Mutating a minibinder against a Mesorhizobium DUF6894 protein

The target is a DUF6894 domain-containing protein from Mesorhizobium, possibly a single domain of it: MPRYYLDLYNGDGLTVDDDGQVFETRERMRREAIRILPDIVRDEIIENDHTAITVKVRDEDGRQIFEASLVVSSGWCD

The starting design is a 93-residue minibinder: DKDSAKIRAKLGGLDVRVEISSDDDDSFTLVVNFFYKREDEQSEDIAEELAEILLDFFEVIATNDDVEEAMEQFKDVLFDYGFDVDEFEDEDD

The predicted pose of the binder on its target:
């Protein structure tokens, strides 16, 4: 089964996935990349008006094959 | 191939805008914008309400990666909170 590497981008921060995860299908890989975004945002204290988290998925050749993003912001509606 | 949808919902002075898009196997994006009245900025109640709405949205995307189904569930979440929901698509082509 293919192994995928899920790198996390949070503003200027980058967390590289050196271990990777095995998924039976590309569909399961995409679902996992999307599913973890809320967990990451929940763990990040929302201290300002804007939070943006991106997971970029690499294959074993180092090619980016999928990208999932979650952006949450707040502001005034005057 | 490319799917995208936008909704806007209002309840009193709280304005919520949700954008979701997917480009087949290449990308998935969810954007949630909260707008509220300036006098409500320091309210503990508004912060709790936004957090609860976000948690419900997170449950939707944890169980759905289909744009149309996820958007319908986002509408259901907002309806349950009492929002008046409008649907707009600005980028269909």

The site has two parts. The target offers an exposed strand from I65 to W76, and the binder's third strand pairs with it through backbone hydrogen bonds. Alongside lies a helical stretch of the target, where I34, P38, I45 and I46 sit among charged residues such as R30, D39 and R42. The binder's first helix faces this surface. All structures and binding effects here are computed, and would need experiments to confirm them.

The first variant changes F to V at position 28, in the binder's pairing strand. In a word, the predicted effect is neutral. Valine keeps the backbone hydrogen bonds to target E67 and S69, still touches target I34, and adds contact with target A68. A small, strand-friendly side chain apparently suffices here, but the starting design stays the best so far.

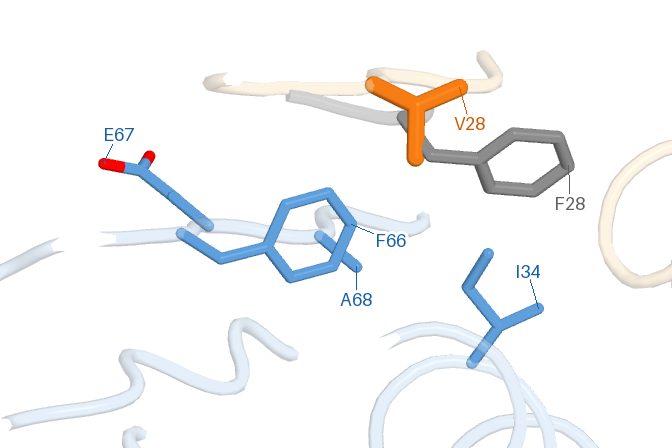
F to V at position 28 near target I34, F66, E67 and A68, with the old side chain gray, the new one orange and the target blue. Only one of the repeated predictions is pictured each time, with dashes for its possible hydrogen bonds; the text follows the consensus of the predictions, so the two can differ.

Next come L to R at position 30, Y to W at 36 and L to Q at 54. What this variant does to predicted binding is reduce it sharply. Originally, binder L30 and Y36 pair with the target strand and rest against its L70 and W76, while binder L54 meets target V72. The variant cannot be placed reliably on the target, so there are no new contacts to compare. Replacing leucines with polar residues could spoil the hydrophobic packing, but no single mutation can be blamed.

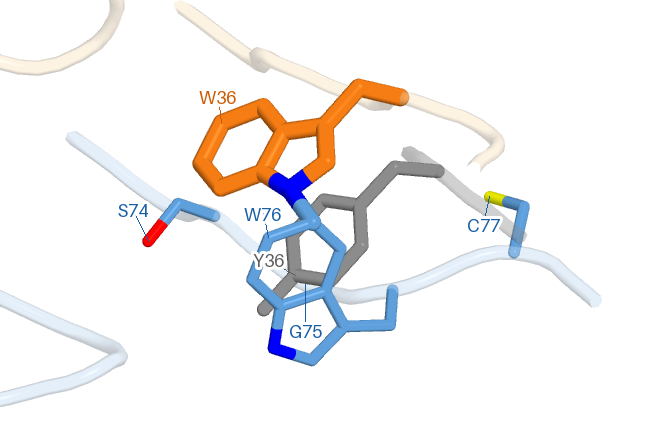
Y to W at position 36, with target S74, G75, W76 and C77.

Once L becomes I at position 50, in the first helix, the design is predicted to bind more tightly. Neither side chain holds a steady contact with the target, although binder Y36 now also lies against target S74 and G75. The effect may be indirect, and the contacts do not really explain it. This becomes the best design so far, and I50 carries forward.

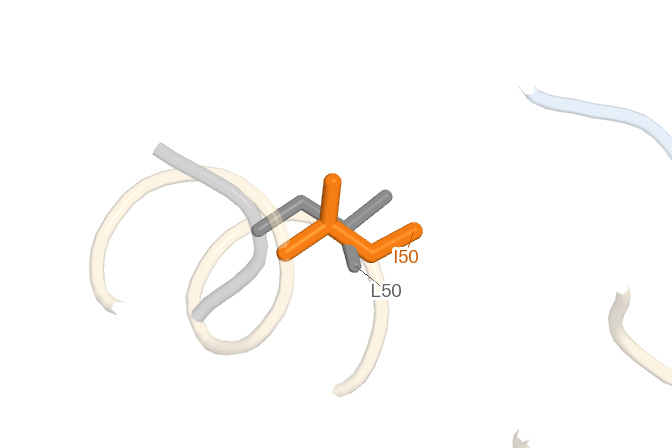
L to I at position 50, with no target residue close enough to draw.

Changing L to D at position 30 and F to Y at 34 gives, in short, a much worse prediction. Both strand positions keep their backbone pairing. The aspartate still meets target L70, and the tyrosine touches target V72 as well as S74. I suspect the cost of holding a charge against a leucine, which would also fit the earlier arginine, but the added hydroxyl could contribute.

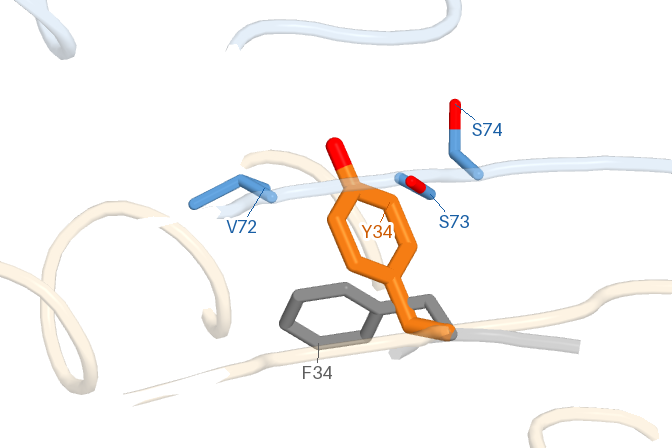
F to Y at position 34, with target V72, S73 and S74.

The next variant has S to D at position 22, T to N at 29 and R to W at 38. It reduces predicted binding greatly. Position 22, in the second strand, loses its hydrogen bond to target R30, and position 29 stays marginal. In the loop after the pairing strand, tryptophan only grazes target W76, which the arginine lay against. The whole binder also shifts, so the cause is hard to localize.

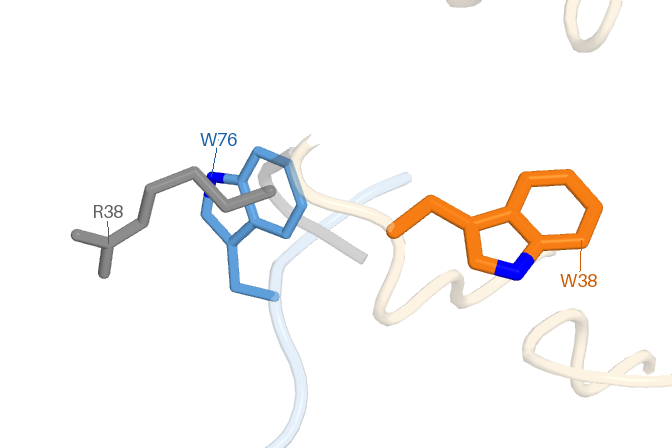
R to W at position 38 beside target W76, with the old binder overlaid on the new placement.

With D to K at position 26, S to R at 43 and F to W at 57, the binder becomes a tighter one in the model. Position 26 keeps its backbone bond to target E67, and neither aromatic at 57 steadily touches the target. The conspicuous change is at 43, in the first helix. The serine had no steady partner, whereas the arginine hydrogen-bonds to the backbone of target I45, I46 and N48 and to S74, and forms a salt bridge with target D49. A long, positive donor suits the carbonyls at a helix end, so it is the likeliest contributor, though it is not tested alone. All three mutations enter the best design so far.

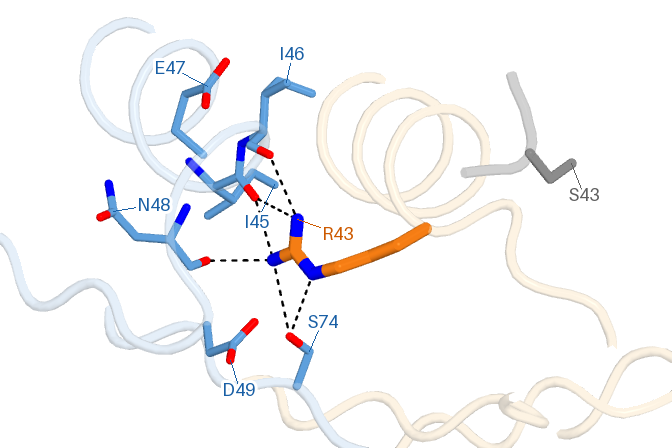
S to R at position 43 with target I45, I46, E47, N48, D49 and S74, the old binder overlaid on the new placement.

Now take A to L at position 47, L to V at 55 and A to I at 62. I would sum up the prediction as far worse. Leucine 47 touches target I45 and I46 as the alanine did, but nearby binder R43 loses its backbone bonds to target I45 and N48. The shorter valine only brushes target P38 and R42, where the leucine sat firmly. Loop residue I62 newly reaches target R31 and R35, evidently without compensating.

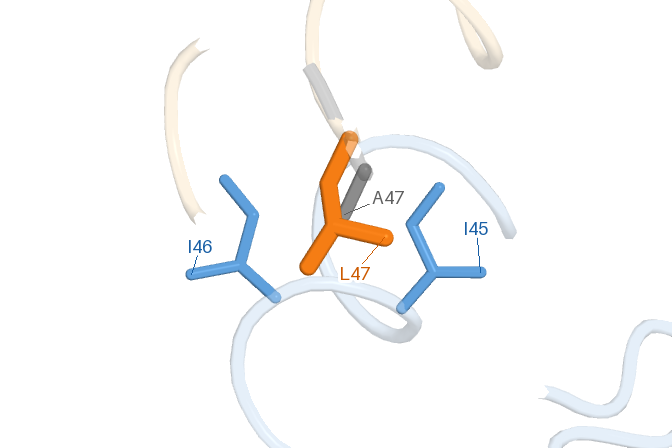
A to L at position 47, with target I45 and I46.

What K to T at position 26, F to V at 28 and T to A at 63 do to computed binding is reduce it. Backbone pairing survives, valine 28 still meets target I34 and F66, and loop position 63 remains at the fringe of target R31. Binder V31 loses contact with target V71, but that is a thin explanation. The valine was harmless earlier, so either the other mutations or the changed background may matter.

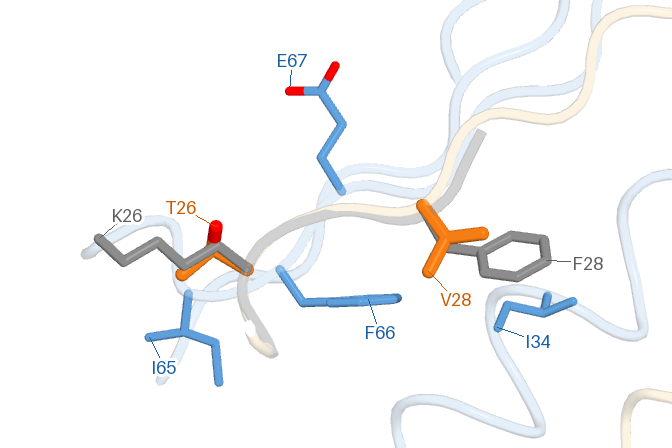
F to V at position 28 and K to T at 26, with target I34, I65, F66 and E67.

Once F to L at position 34, F to R at 35 and R to K at 38 are introduced, the design is a much weaker predicted binder. Leucine 34 keeps its backbone bonds and target S74 but loses V72. Arginine 35 only skims target G75 and C77, which the phenylalanine covered, and lysine 38 hardly reaches target W76. All three give up a flat group, and the looser packing at this end of the strand may account for the drop.

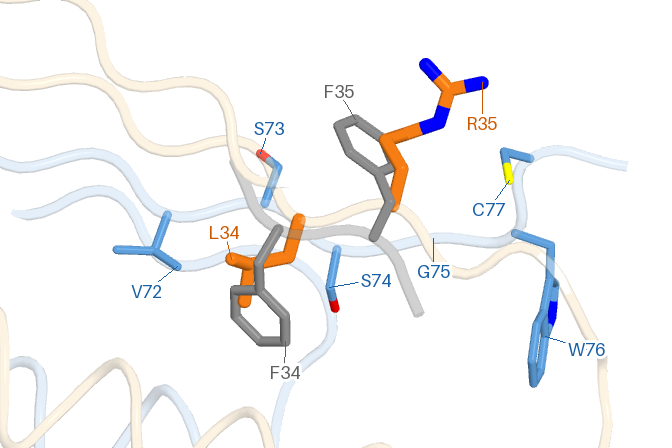
F to L at position 34 and F to R at 35, with target V72, S73, S74, G75, W76 and C77.

For V to T at position 31, my word for the predicted outcome is neutral. Threonine has much the same branched shape and touches target V71 just as valine does. This strand position seems to tolerate a hydroxyl, but the mutation is not kept.

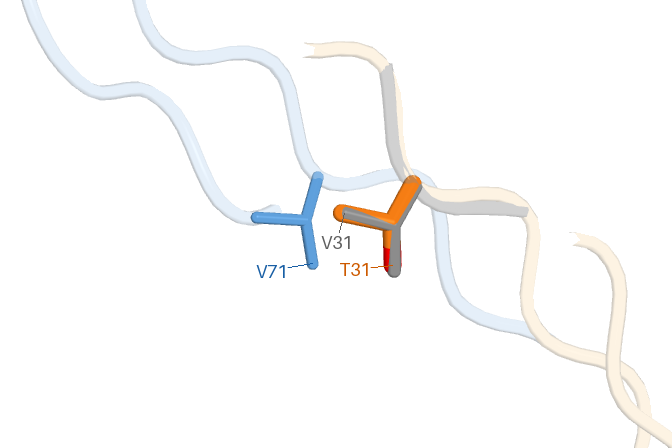
V to T at position 31, with target V71.

The variant with N to T at position 33 does essentially nothing to predicted binding. Threonine settles against target S73, which the asparagine only grazed. That small extra contact brings no clear advantage, and the best design so far is unchanged.

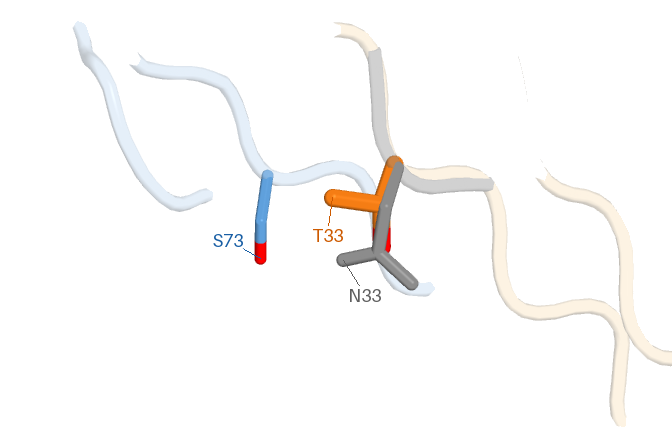
N to T at position 33, with target S73.

With A to L at position 47 on its own, the binder is predicted to become much weaker. The alanine fits against target I45 and I46, while the leucine keeps only I46. Binder R43, one helical turn away, loses its hydrogen bonds to target S74 and to the backbone of I45 and N48. My reading is that the larger side chain crowds the junction between the helices and displaces the arginine. It could by itself explain the earlier result with this leucine.

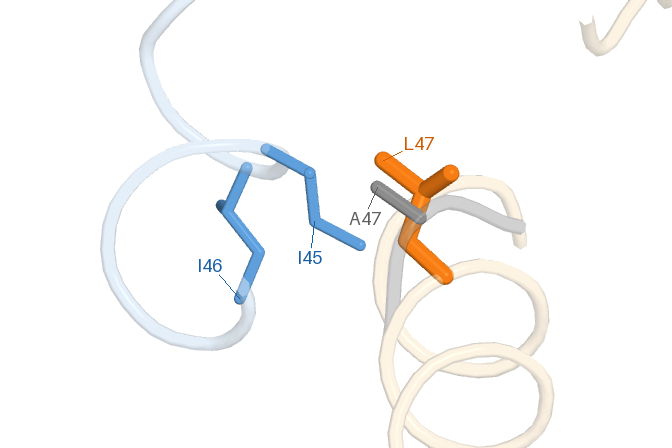
A to L at position 47 as a single mutation, with target I45 and I46.

The next combination is F to W at position 35, R to Y at 38 and L to K at 54. Its predicted binding is, briefly put, far worse. Tryptophan 35 keeps target C77 but loses G75, and tyrosine 38 preserves the contact with target W76. Lysine 54 leaves target L70 for I45 and V72 and hydrogen-bonds to target S74. That bond may not repay placing a charge among hydrophobic residues, although the three effects cannot be separated.

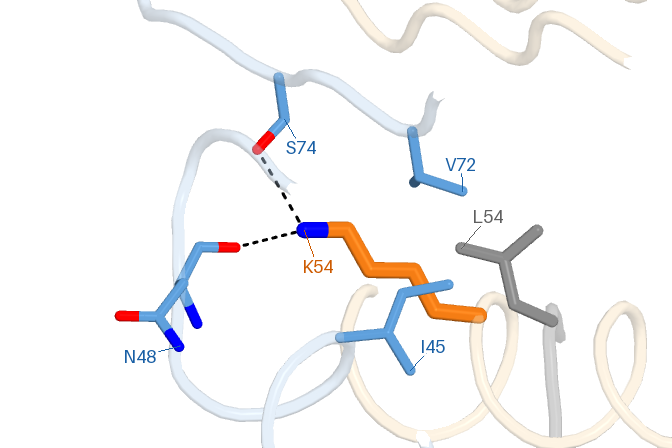
L to K at position 54 with target I45, N48, V72 and S74, the old binder overlaid on the new placement.

What F to L at position 34 and A to I at 62 do to modelled binding is cut it substantially. Leucine 34 again loses target V72, and binder F35 and Y36 both lose their packing against target G75. Isoleucine 62 gains contact with target R31. Losing the ring may loosen the strand's end, but each mutation has already appeared in a much weaker variant, so either could be responsible.

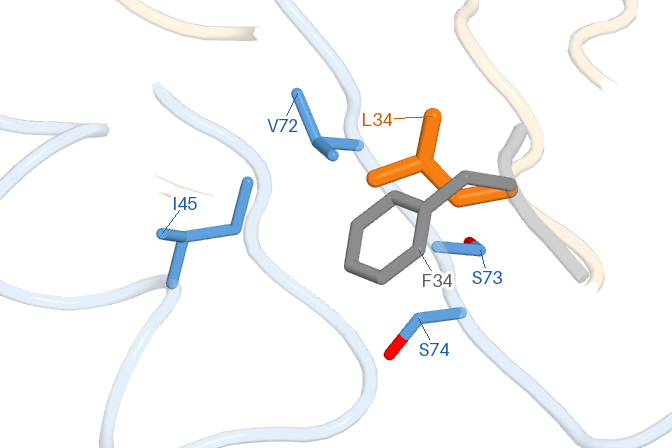
F to L at position 34, with target I45, V72, S73 and S74.

When A to L at position 47 is joined by I to E at 61, the binder is predicted to be weaker. The leucine again holds target I46 without I45, and binder R43 loses its bonds to target S74 and the I45 backbone. Loop position 61 goes from no steady contact to a faint one with target R31. The drop is smaller than with the leucine alone, perhaps because glutamate suits that positive neighborhood.

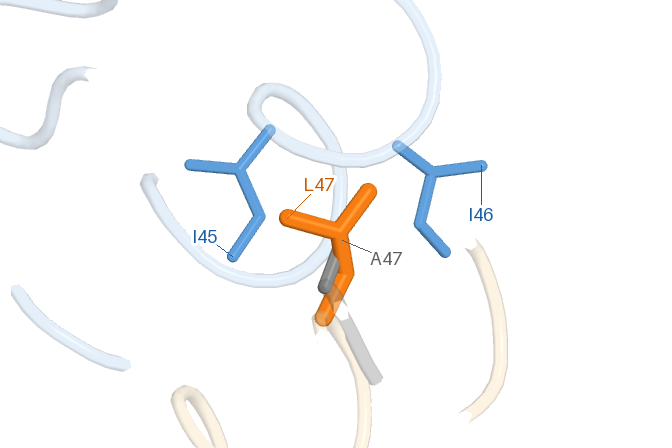
A to L at position 47 in the variant with E61, shown with target I45 and I46.

If I had to sum up E to L at position 49 and F to A at 58, the prediction would be better. Both are in the first helix, and position 49 has no steady target contact before or after. Phenylalanine 58 touched target I34 and P38, whereas alanine touches R35 and P38. Meanwhile binder W57 reaches target I34, binder L54 reaches P38, and binder A51 reaches I45. Removing the ring may let the helix seat more closely, though the leucine could also help by stabilizing it. Both mutations join the best design so far.

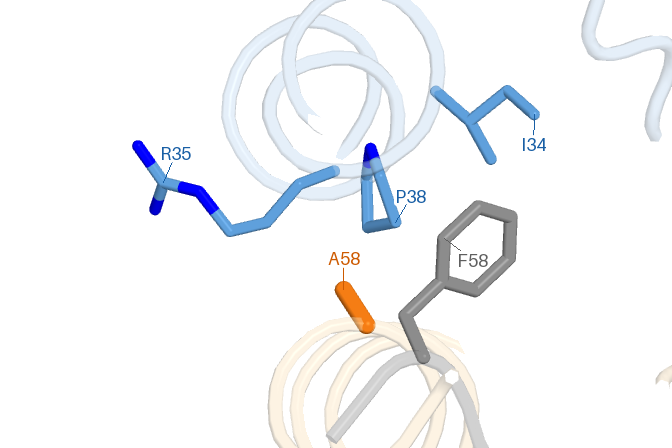
F to A at position 58, with target I34, R35 and P38.

The variant with F to L at position 28, F to L at 34 and A to E at 51 reduces predicted binding. Leucine 28 keeps the phenylalanine's partners, while leucine 34 this time holds target V72 and loses S74. Glutamate 51 makes a salt bridge with target R42, but gives up target I45 and sits near the like charge of target D39. Binder R43 also loses its bonds to target S74 and the I46 backbone. These losses plausibly outweigh the salt bridge.

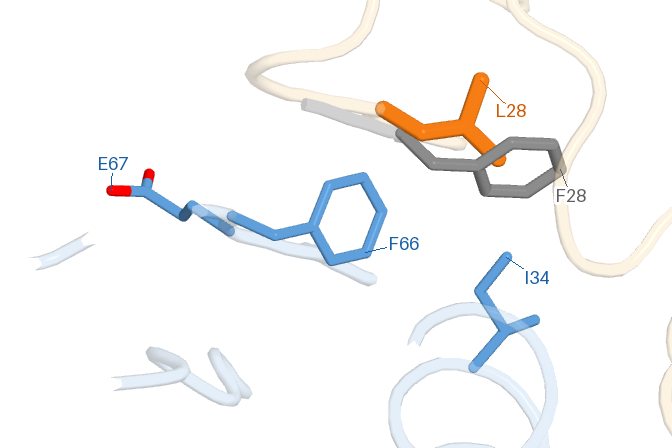
F to L at position 28, with target I34, F66 and E67.

The best design overall carries D to K at 26, S to R at 43, E to L at 49, L to I at 50, F to W at 57 and F to A at 58. It is predicted to bind far better than the starting design, with a confidently modelled interface: DKDSAKIRAKLGGLDVRVEISSDDDKSFTLVVNFFYKREDEQREDIAELIAEILLDWAEVIATNDDVEEAMEQFKDVLFDYGFDVDEFEDEDD

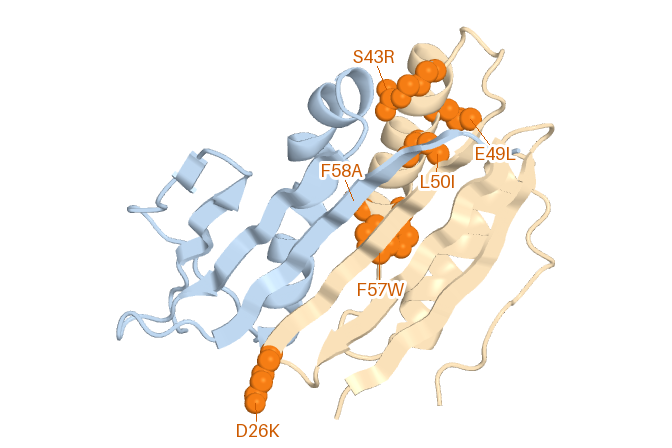
The final complex, with the target pale blue, the binder pale orange and the side chains that differ from the start as orange spheres.

The predictions favor a binder that pairs with target E67 to C77 through the backbone of its positions 26, 28, 30, 32, 34 and 36. The preferred side chains there are leucine at 30 against target L70, phenylalanine at 34 over target V72 and S74, and F35, Y36 and R38 around target G75 to C77. These preferences come from combined mutations, so they are provisional. Single mutations show room for valine at 28 and threonine at 31 or 33.

On the binder's helix, the predictions favor arginine at 43, reaching target D49 and the nearby backbone, with a small alanine at 47 beside it. Isoleucine at 50 helps, and the best design covers target I34, P38 and I45 using its own A51, L54, L55, W57 and A58. The clearest thing to avoid is added bulk at 47. Charged or polar replacements at 30 and 54, and leucine at 34, also appear only in variants predicted to bind more weakly.